# Nanobody side chains at the surface of a bacterial helix-turn-helix protein

Target sequence: MDYPIRFPDQIRQQLRALRKAKGLTQAQLGKLLGVKQVRIAEIEKDPSAVSVSQLFKLLTALDAHIVLRDARRDDAPKPDTTPKGSW

Starting nanobody (VHH) sequence: DVQLVESGGGLVQAGGSLGLSCAASGTELWIYRVGWYRQAPGKQREMVATSKPFGSTNYADSAKGRFTISRDNAKNTVYLQMNSLKPEDTAVYYCNYERPLGFDGAATYWGQGTQVTVSS

Backbone model:
């Protein structure tokens, strides 16, 4: 399931939801990433506290990926999903 | 201080079975990707079986259907059951614990290895 993120607060909510869906406490997630529980709590409160590299590691530990979508691509109703051009 | 100790290696006839174990101290098993690797003389170390913290396992083609990796988180021990052994399975077998996603870098630990010799 892809979650569109338009605002920074949505990242925070998605990170917490992903952790809870895997049944992990903040302390357990911290152990996977080599940090203490308080660090995970800080990140879930303010995601700007992490580097891009750390964010990718965090998402990977939660079995999640970032997908960059070209906003020029229209979501037209076609049976074929092969890319054919821009909108 | 993390230490890994393999045991269960030895000499066995072709078609036989061996069970390997790898006990960890100074850490908690559940946070690691664990695996068994082997190295025959003159060859590179190769993956035999791996197990992720959430239960996914992966096997080399040469091991599928014959070898089973398992873990007991309460005992901090990883196992490799090897059945239908062949002379080409002769190698030093190593256990590996890896936490690849640490913010300060990966943590990786290897055991000392245990010799498995399969005679024809």
């Amino acid at each position: 399931m892809d979650y569109p993120i338009r605002f920074p607060d949505q990242i925070r909510q998605q990170l917490r939801a992903l952790r809870k869906a895997k049944g992990l406490t903040q302390a357990q997630l911290g152990k996977l990433l080599g940090v203490k529980q308080v660090r995970i709590a800080e990140i879930e409160k303010d995601p700007s506290a992490v580097s891009v590299s750390q964010l990718f590691k965090l998402l990977t530990a939660l079995d999640a990926h970032i997908v960059l979508r070209d906003a020029r691509r229209d979501d037209a109703p076609k049976p074929d999903t092969t890319p054919k051009g821009s909108w | 201080d993390v230490q890994l100790v393999e045991s269960g290696g030895g000499l066995v006839q072709a078609g036989g079975s061996l069970g390997l174990s790898c006990a960890a101290s100074g850490t908690e098993l559940w946070i690691y990707r664990v695996g068994w690797y082997r190295q025959a003389p003159g060859k590179q170390r190769e993956m035999v079986a791996t197990s992720k913290p959430f239960g996914s396992t992966n096997y080399a083609d040469s091991a599928k259907g014959r070898f089973t990796i398992s873990r007991d988180n309460a005992k901090n021990t990883v196992y490799l059951q090897m059945n239908s052994l062949k002379p080409e399975d002769t190698a030093v077998y190593y256990c590996n614990y890896e936490r690849p996603l640490g913010f300060d870098g990966a943590a990786t630990y290897w055991g000392q290895g245990t010799q498995v010799t399969v005679s024809s």

The target was a bacterial helix-turn-helix domain-containing protein, or possibly one domain of it. All structures and binding effects described here were predicted by computation, not measured. Numbering runs sequentially along each chain and follows no antibody scheme. Residues belong to the binder unless attributed to the target.

The site combined hydrophobic side chains with lysines, and all three of the nanobody's complementarity-determining regions (CDRs) reached it. In CDR1, Glu28 formed a salt bridge with target Lys31, Ile31 rested against the same lysine, and Trp30 lay across target Gln28, Lys31 and Leu32. In CDR2, Phe54 met target Lys22, Leu24 and Leu32.

In CDR3, Arg99 leaned on target Leu32, Leu101 covered target Lys57, Thr60 and Ala61, and the Gly102 backbone hydrogen-bonded to target Lys57. Phe103 sat among target Leu33, Val35, Ile43, Gln54 and Lys57, and shared a main-chain hydrogen bond with that leucine. Each trial applied script-chosen swaps to the best design so far, termed the incumbent, and was judged against it.

## The CDR3 loop and its partners in CDR1 and CDR2

In trial 1, the F54Y and R99V variant was built from the starting design and was predicted to be the weaker binder. Phe54 and Arg99 had both touched target Leu32, but the variant could not be placed reliably, leaving its contacts unknown. A hydroxyl may have been unwelcome beside the target's leucines, although the valine could equally have been responsible.

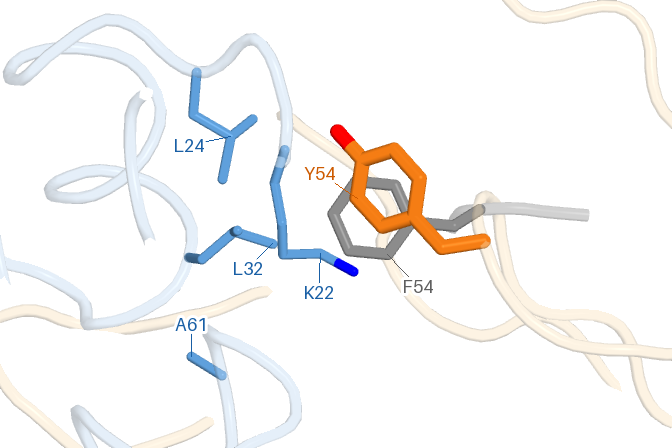
The F54Y swap beside target Lys22, Leu24 and Leu32, with the old side chain in gray, the new one in orange and target residues in blue. Throughout, dashed lines are the polar contacts of just the one model drawn; a bond that most other predictions lack is treated as absent in the text.

In trial 2, R99L with F103M appeared detrimental to predicted binding. No dependable structure emerged. Methionine is hydrophobic but flexible, and may have been a poor replacement for the flat ring that had lain against target Leu33, Val35 and Ile43. Its effect was not separated from that of R99L.

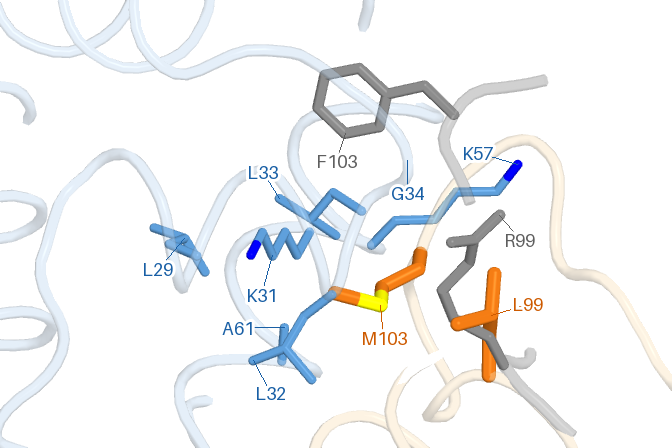
F103M and R99L, shown with target Leu32, Leu33 and Lys57.

Owing to L101F and F103P in trial 3, the modelled complex weakened. The variant's position was uncertain, but proline necessarily removed both the aromatic ring and the backbone NH at position 103, where the main chain had bonded to target Leu33. Whatever the new ring at position 101 offered, it did not rescue the pair.

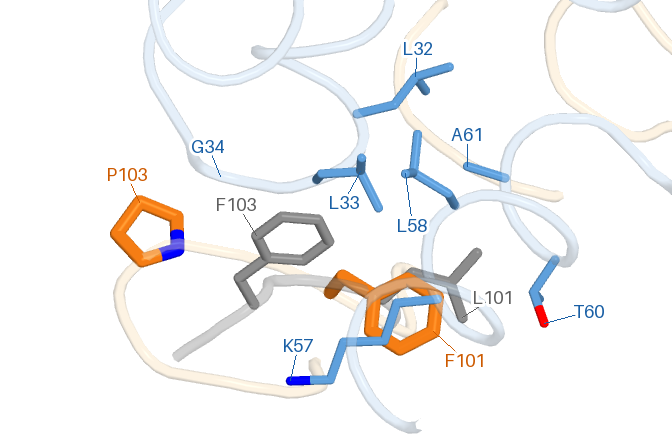
L101F and F103P near target Leu33, Lys57, Thr60 and Ala61.

Trial 4 introduced I31V, R99Q, G102F and F103L, giving a weaker predicted binder than the incumbent. Its contacts could not be assigned. Glycine permits backbone angles that other residues resist, so replacing Gly102 may have distorted the segment bonded to target Lys57, while Leu103 offered less surface than phenylalanine. None of the four swaps could be blamed individually.

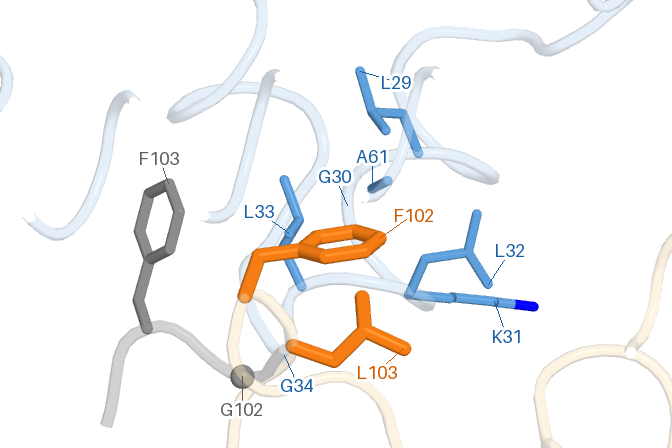
G102F and F103L alongside target Leu32, Leu33 and Gly34.

In trial 5, E28D with L101R appeared highly detrimental to computed binding. Without a trustworthy model, the explanation rested on chemistry. Aspartate kept the negative charge but shortened the reach toward target Lys31, and arginine brought a positive charge to a position beside target Lys57, where repulsion was plausible.

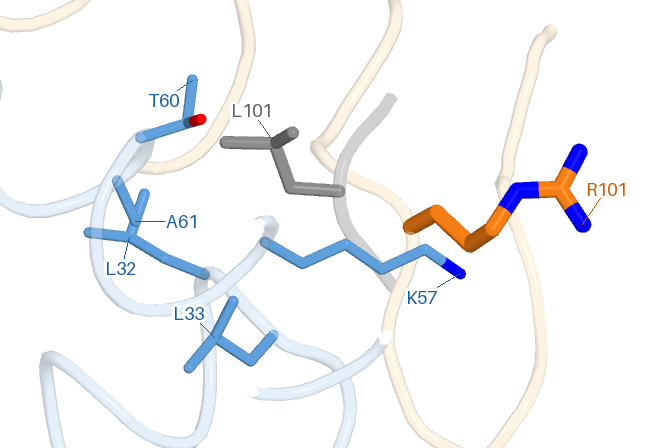
L101R with target Lys57, Thr60 and Ala61.

With E28D, I31V, L101V and D104F in trial 6, the predicted complex weakened greatly. No clear binding arrangement was found. Three swaps shortened side chains that had touched the target, and the fourth removed an acid that had no steady partner but lay near a lysine-bearing surface. Several small losses may have accumulated.

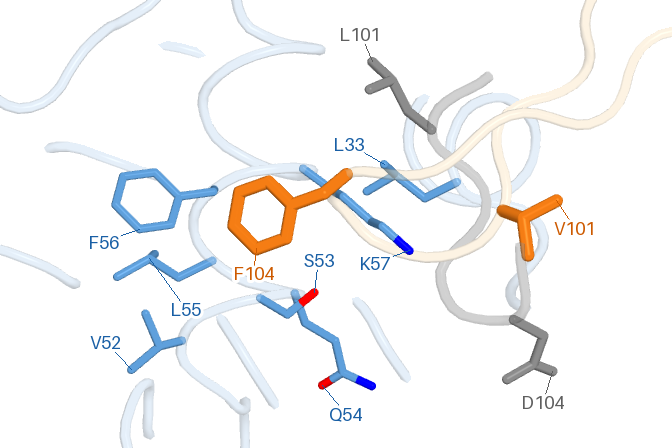
L101V and D104F, drawn with target Leu33, Gln54 and Lys57.

The trial 7 variant, carrying F54Y and R99Y, was computed to bind more weakly than the incumbent. It too lacked a reliable placement. F54Y had now lost alongside two different residues at position 99, which suggested, without proving, that the patch around target Leu24 and Leu32 preferred a ring with no hydroxyl.

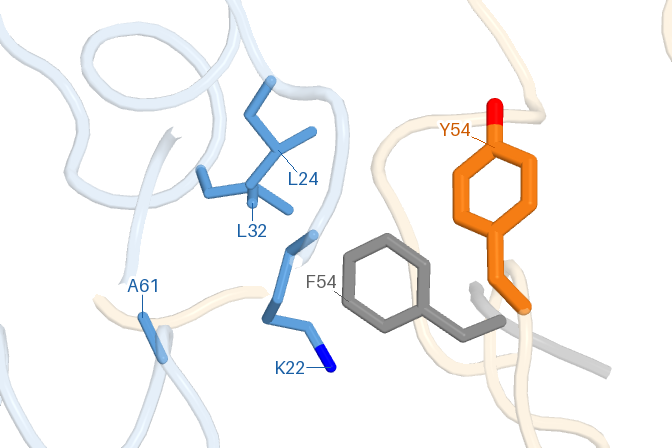
F54Y next to target Lys22, Leu24, Leu32 and Ala61.

In trial 8, I31D with L101Y appeared severely detrimental to modelled binding. Aspartate might in principle have paired with target Lys31, but no credible structure was available to show this. Burying a charge in place of isoleucine can be costly, and tyrosine may have been too bulky for the target helix at Thr60 and Ala61.

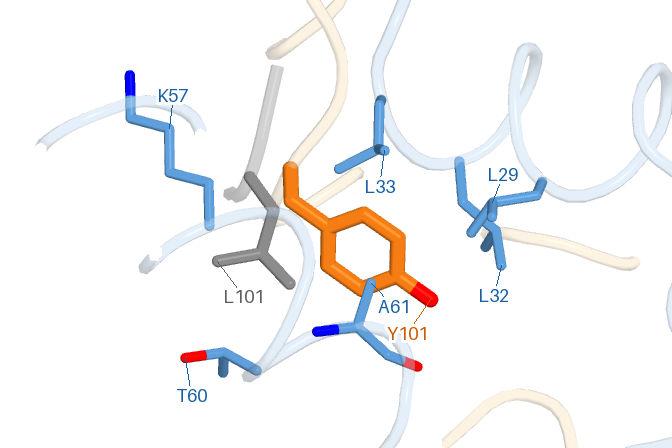
L101Y in the vicinity of target Lys57, Thr60 and Ala61.

Owing to I31L, L101G, G102R and F103Y in trial 9, the computed complex became much weaker. Its geometry was unresolved. Consecutive CDR3 positions had changed at once: 101 lost its side chain, 102 exchanged flexibility for a positive charge near target Lys57, and 103 gained a hydroxyl in largely nonpolar surroundings. Any of these, or I31L, could have contributed.

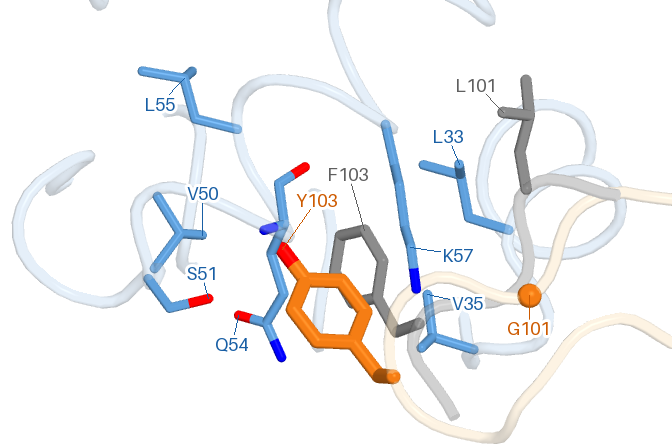
F103Y and L101G with target Leu33, Val35, Gln54 and Lys57.

In trial 10, the I31V and R99Y variant was predicted to be by far the weaker binder. The original residues had lain against target Lys31 and Leu32, respectively, and their replacements could not be located with confidence. A rigid ring may have fitted poorly at position 99, but the contacts did not explain the size of the loss.

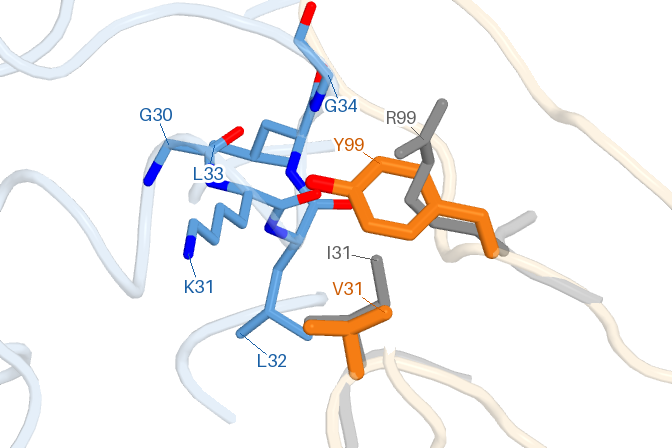
R99Y and I31V beside target Lys31, Leu32 and Leu33.

## CDR2 and the adjoining loops

In trial 11, E28S with F54L appeared unfavorable for predicted binding, and the starting design remained the incumbent. No well-defined complex resulted. Serine could not preserve the salt bridge to target Lys31, and leucine presumably covered less of target Lys22, Leu24 and Leu32 than phenylalanine had.

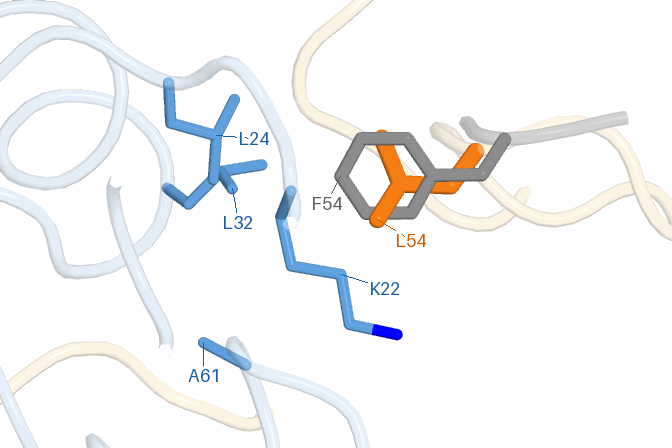
F54L, shown with target Lys22, Leu24 and Leu32.

Owing to S56R and L101M in trial 12, the modelled complex strengthened, and this variant became the incumbent. Ser56 had lacked a steady partner, whereas the longer, positively charged Arg56 lay against target Asp63 and formed a salt bridge with it. Met101 gave up leucine's contacts and only grazed target Leu33 and Gly34.

Other residues adjusted as well. Phe54 reached target Leu62 and Pro100 settled against target Leu33. The main-chain hydrogen bond to target Leu33 passed from Phe103 to Gly102, and Phe103 ceased to rest on that leucine. The salt bridge was the most evident source of the gain, but the rearrangement of CDR3 may also have mattered, and neither swap was tested alone.

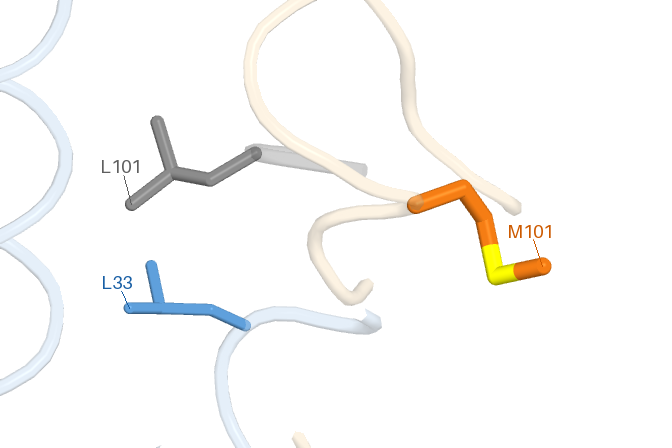
L101M and target Leu33.

The W30V and P100M variant of trial 13 was built from the new incumbent and was the weaker predicted binder. Tryptophan had spanned target Gln28, Lys31 and Leu32, whereas valine merely brushed the latter two. Met100 exchanged proline's contact with target Leu33 for a marginal one with target Lys57.

Met101 gained contact with target Leu33 and Thr60, and the hydrogen bond from Arg99 moved along the target backbone from Lys31 to Leu32. However, Phe54 left target Lys22, and Gly102 lost its bond to target Leu33. Removal of the broad indole ring was a plausible cause of the decline, though not an isolated one.

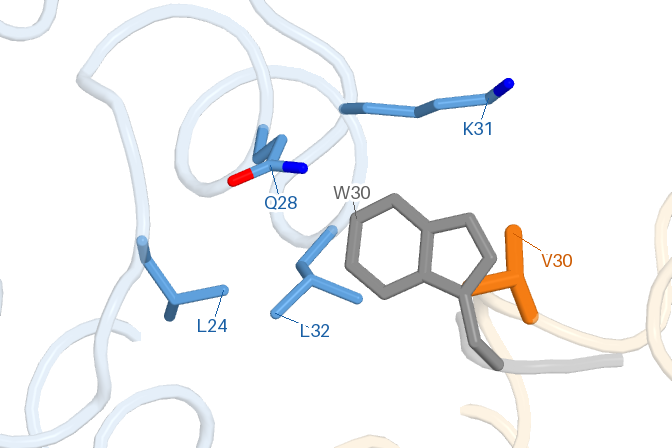
W30V with target Leu24, Gln28, Lys31 and Leu32.

In trial 14, W30V with P53Y appeared strongly detrimental to computed binding. Both Trp30 and Pro53 had rested on target Leu32, and the variant adopted no convincing orientation. Changing two neighbors of that leucine together may have left it poorly enclosed. The repeated loss with W30V added to the suspicion that the tryptophan mattered.

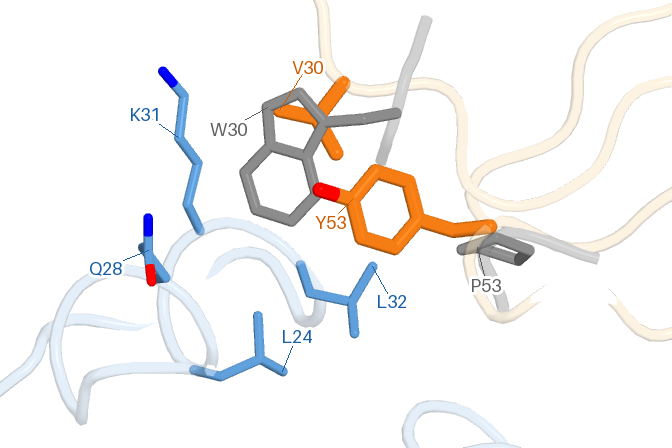
W30V and P53Y near target Gln28, Lys31 and Leu32.

With I31V, K52F, P53Y and P100M in trial 15, the predicted complex strengthened, and all four swaps were carried forward. Val31 kept isoleucine's contact with target Leu32 and added target Lys31. Tyr53 likewise retained target Leu32 and extended to target Ala61. Met100 lay between target Leu33 and Lys57, and Phe103 regained its hold on that leucine. Phe52 found no steady partner, so the salt bridge from Lys52 to target Asp63 was forfeited.

Broader nonpolar contact apparently outweighed that loss. P53Y and P100M had each lost in the company of W30V but now formed part of a gain with Trp30 intact, which further implicated the missing tryptophan in those trials. I31V had also occurred in losing variants, illustrating that a poor combination does not condemn each of its members.

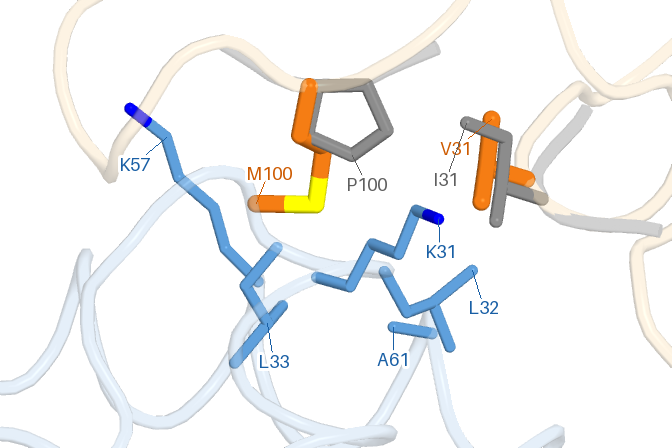
P100M and I31V, drawn with target Lys31, Leu32, Leu33 and Lys57.

## The flanks and tip of CDR3

In trial 16, the R99Q and A107E variant was predicted to be the stronger binder and replaced the incumbent. Neither new residue touched the target steadily, and the hydrogen bond from Arg99 to the backbone of target Lys31 disappeared. Instead, Tyr32 came to lie on target Thr60 and Ala61, and Met100 also reached that threonine.

In exchange, Val31 left target Leu32, Tyr53 left target Ala61, and the Phe103 backbone lost a hydrogen bond to target Lys57. The benefit therefore seemed indirect. The loops may have settled differently, or the lower net charge may have suited the target's lysines, but the contacts did not establish a cause.

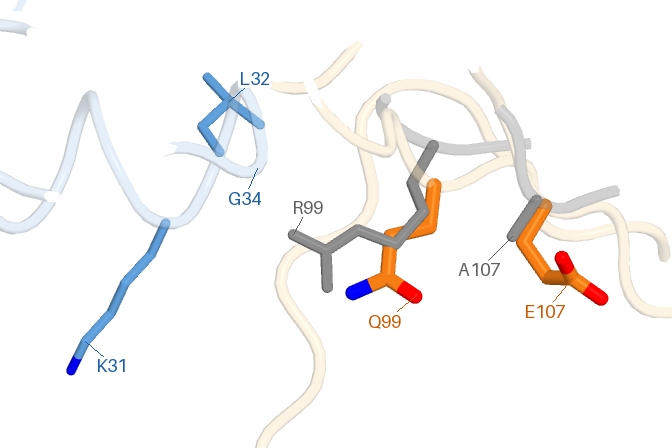
R99Q and A107E with target Lys31, Leu32 and Gly34.

In trial 17, F103V with D104A appeared highly detrimental to predicted binding, and the incumbent was retained. Phe103 had nestled among target Leu33, Val35, Ile43 and Gln54, while Asp104 had only skimmed target Lys57. The variant yielded no reliable structure. Valine was probably too small to fill the ring's place, although removing a negative charge near the lysine may have added to the loss.

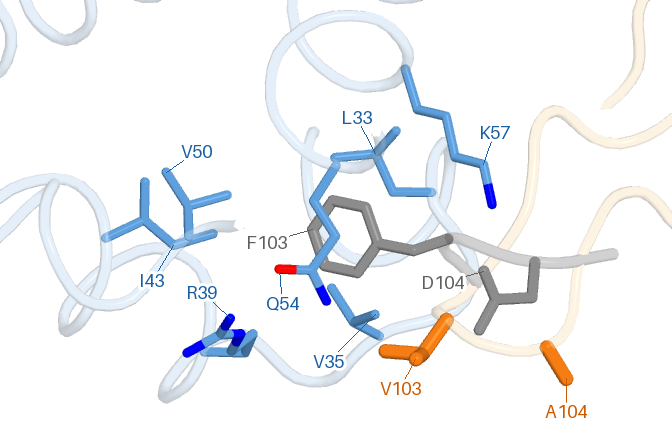
F103V and D104A beside target Leu33, Val35, Ile43, Gln54 and Lys57.

## The interface as a whole

The best design was that of trial 16, which carried I31V, K52F, P53Y, S56R, R99Q, P100M, L101M and A107E. It was predicted to bind far better than the starting nanobody, and its interface was modelled with confidence.

Final sequence: DVQLVESGGGLVQAGGSLGLSCAASGTELWVYRVGWYRQAPGKQREMVATSFYFGRTNYADSAKGRFTISRDNAKNTVYLQMNSLKPEDTAVYYCNYEQMMGFDGAETYWGQGTQVTVSS

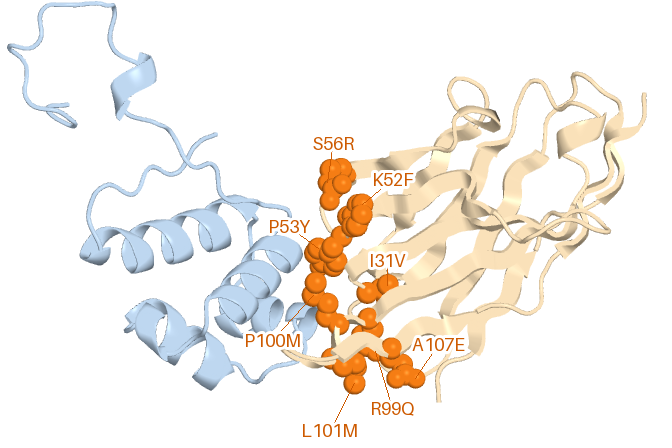
The whole final complex, with the target in pale blue, the binder in pale orange and side chains that differ from the start as orange spheres.

The predictions favored a binder that covered the target's leucines with large nonpolar side chains. Trp30, Tyr53 and Phe54 gathered around target Leu32, while Phe103 occupied the patch formed by target Leu33, Val35, Ile43 and Gln54. The flexible Met100 linked target Leu33 to the target helix bearing Lys57, Thr60 and Ala61, with Tyr32 alongside. Glycine suited the CDR3 backbone contacts: Gly102 bonded to the main chain of target Leu33 and Gly34, and both it and Gly105 bonded to target Lys57.

Around this core, the predictions favored complementary charges, with Glu28 facing target Lys31 and Arg56 facing target Asp63. The positive charges at positions 52 and 99 were dispensable in the winning combinations.

The predictions disfavored every variant that replaced Glu28, Trp30, Phe54, Gly102 or Phe103, even conservatively, and methionine was the only replacement for Leu101 found in an improved design. Because swaps always came in groups, these preferences remained inferences. Taken together, they favored preserving the aromatic anchors and Gly102, avoiding added positive charge near target Lys57, and extending contact from the surrounding positions.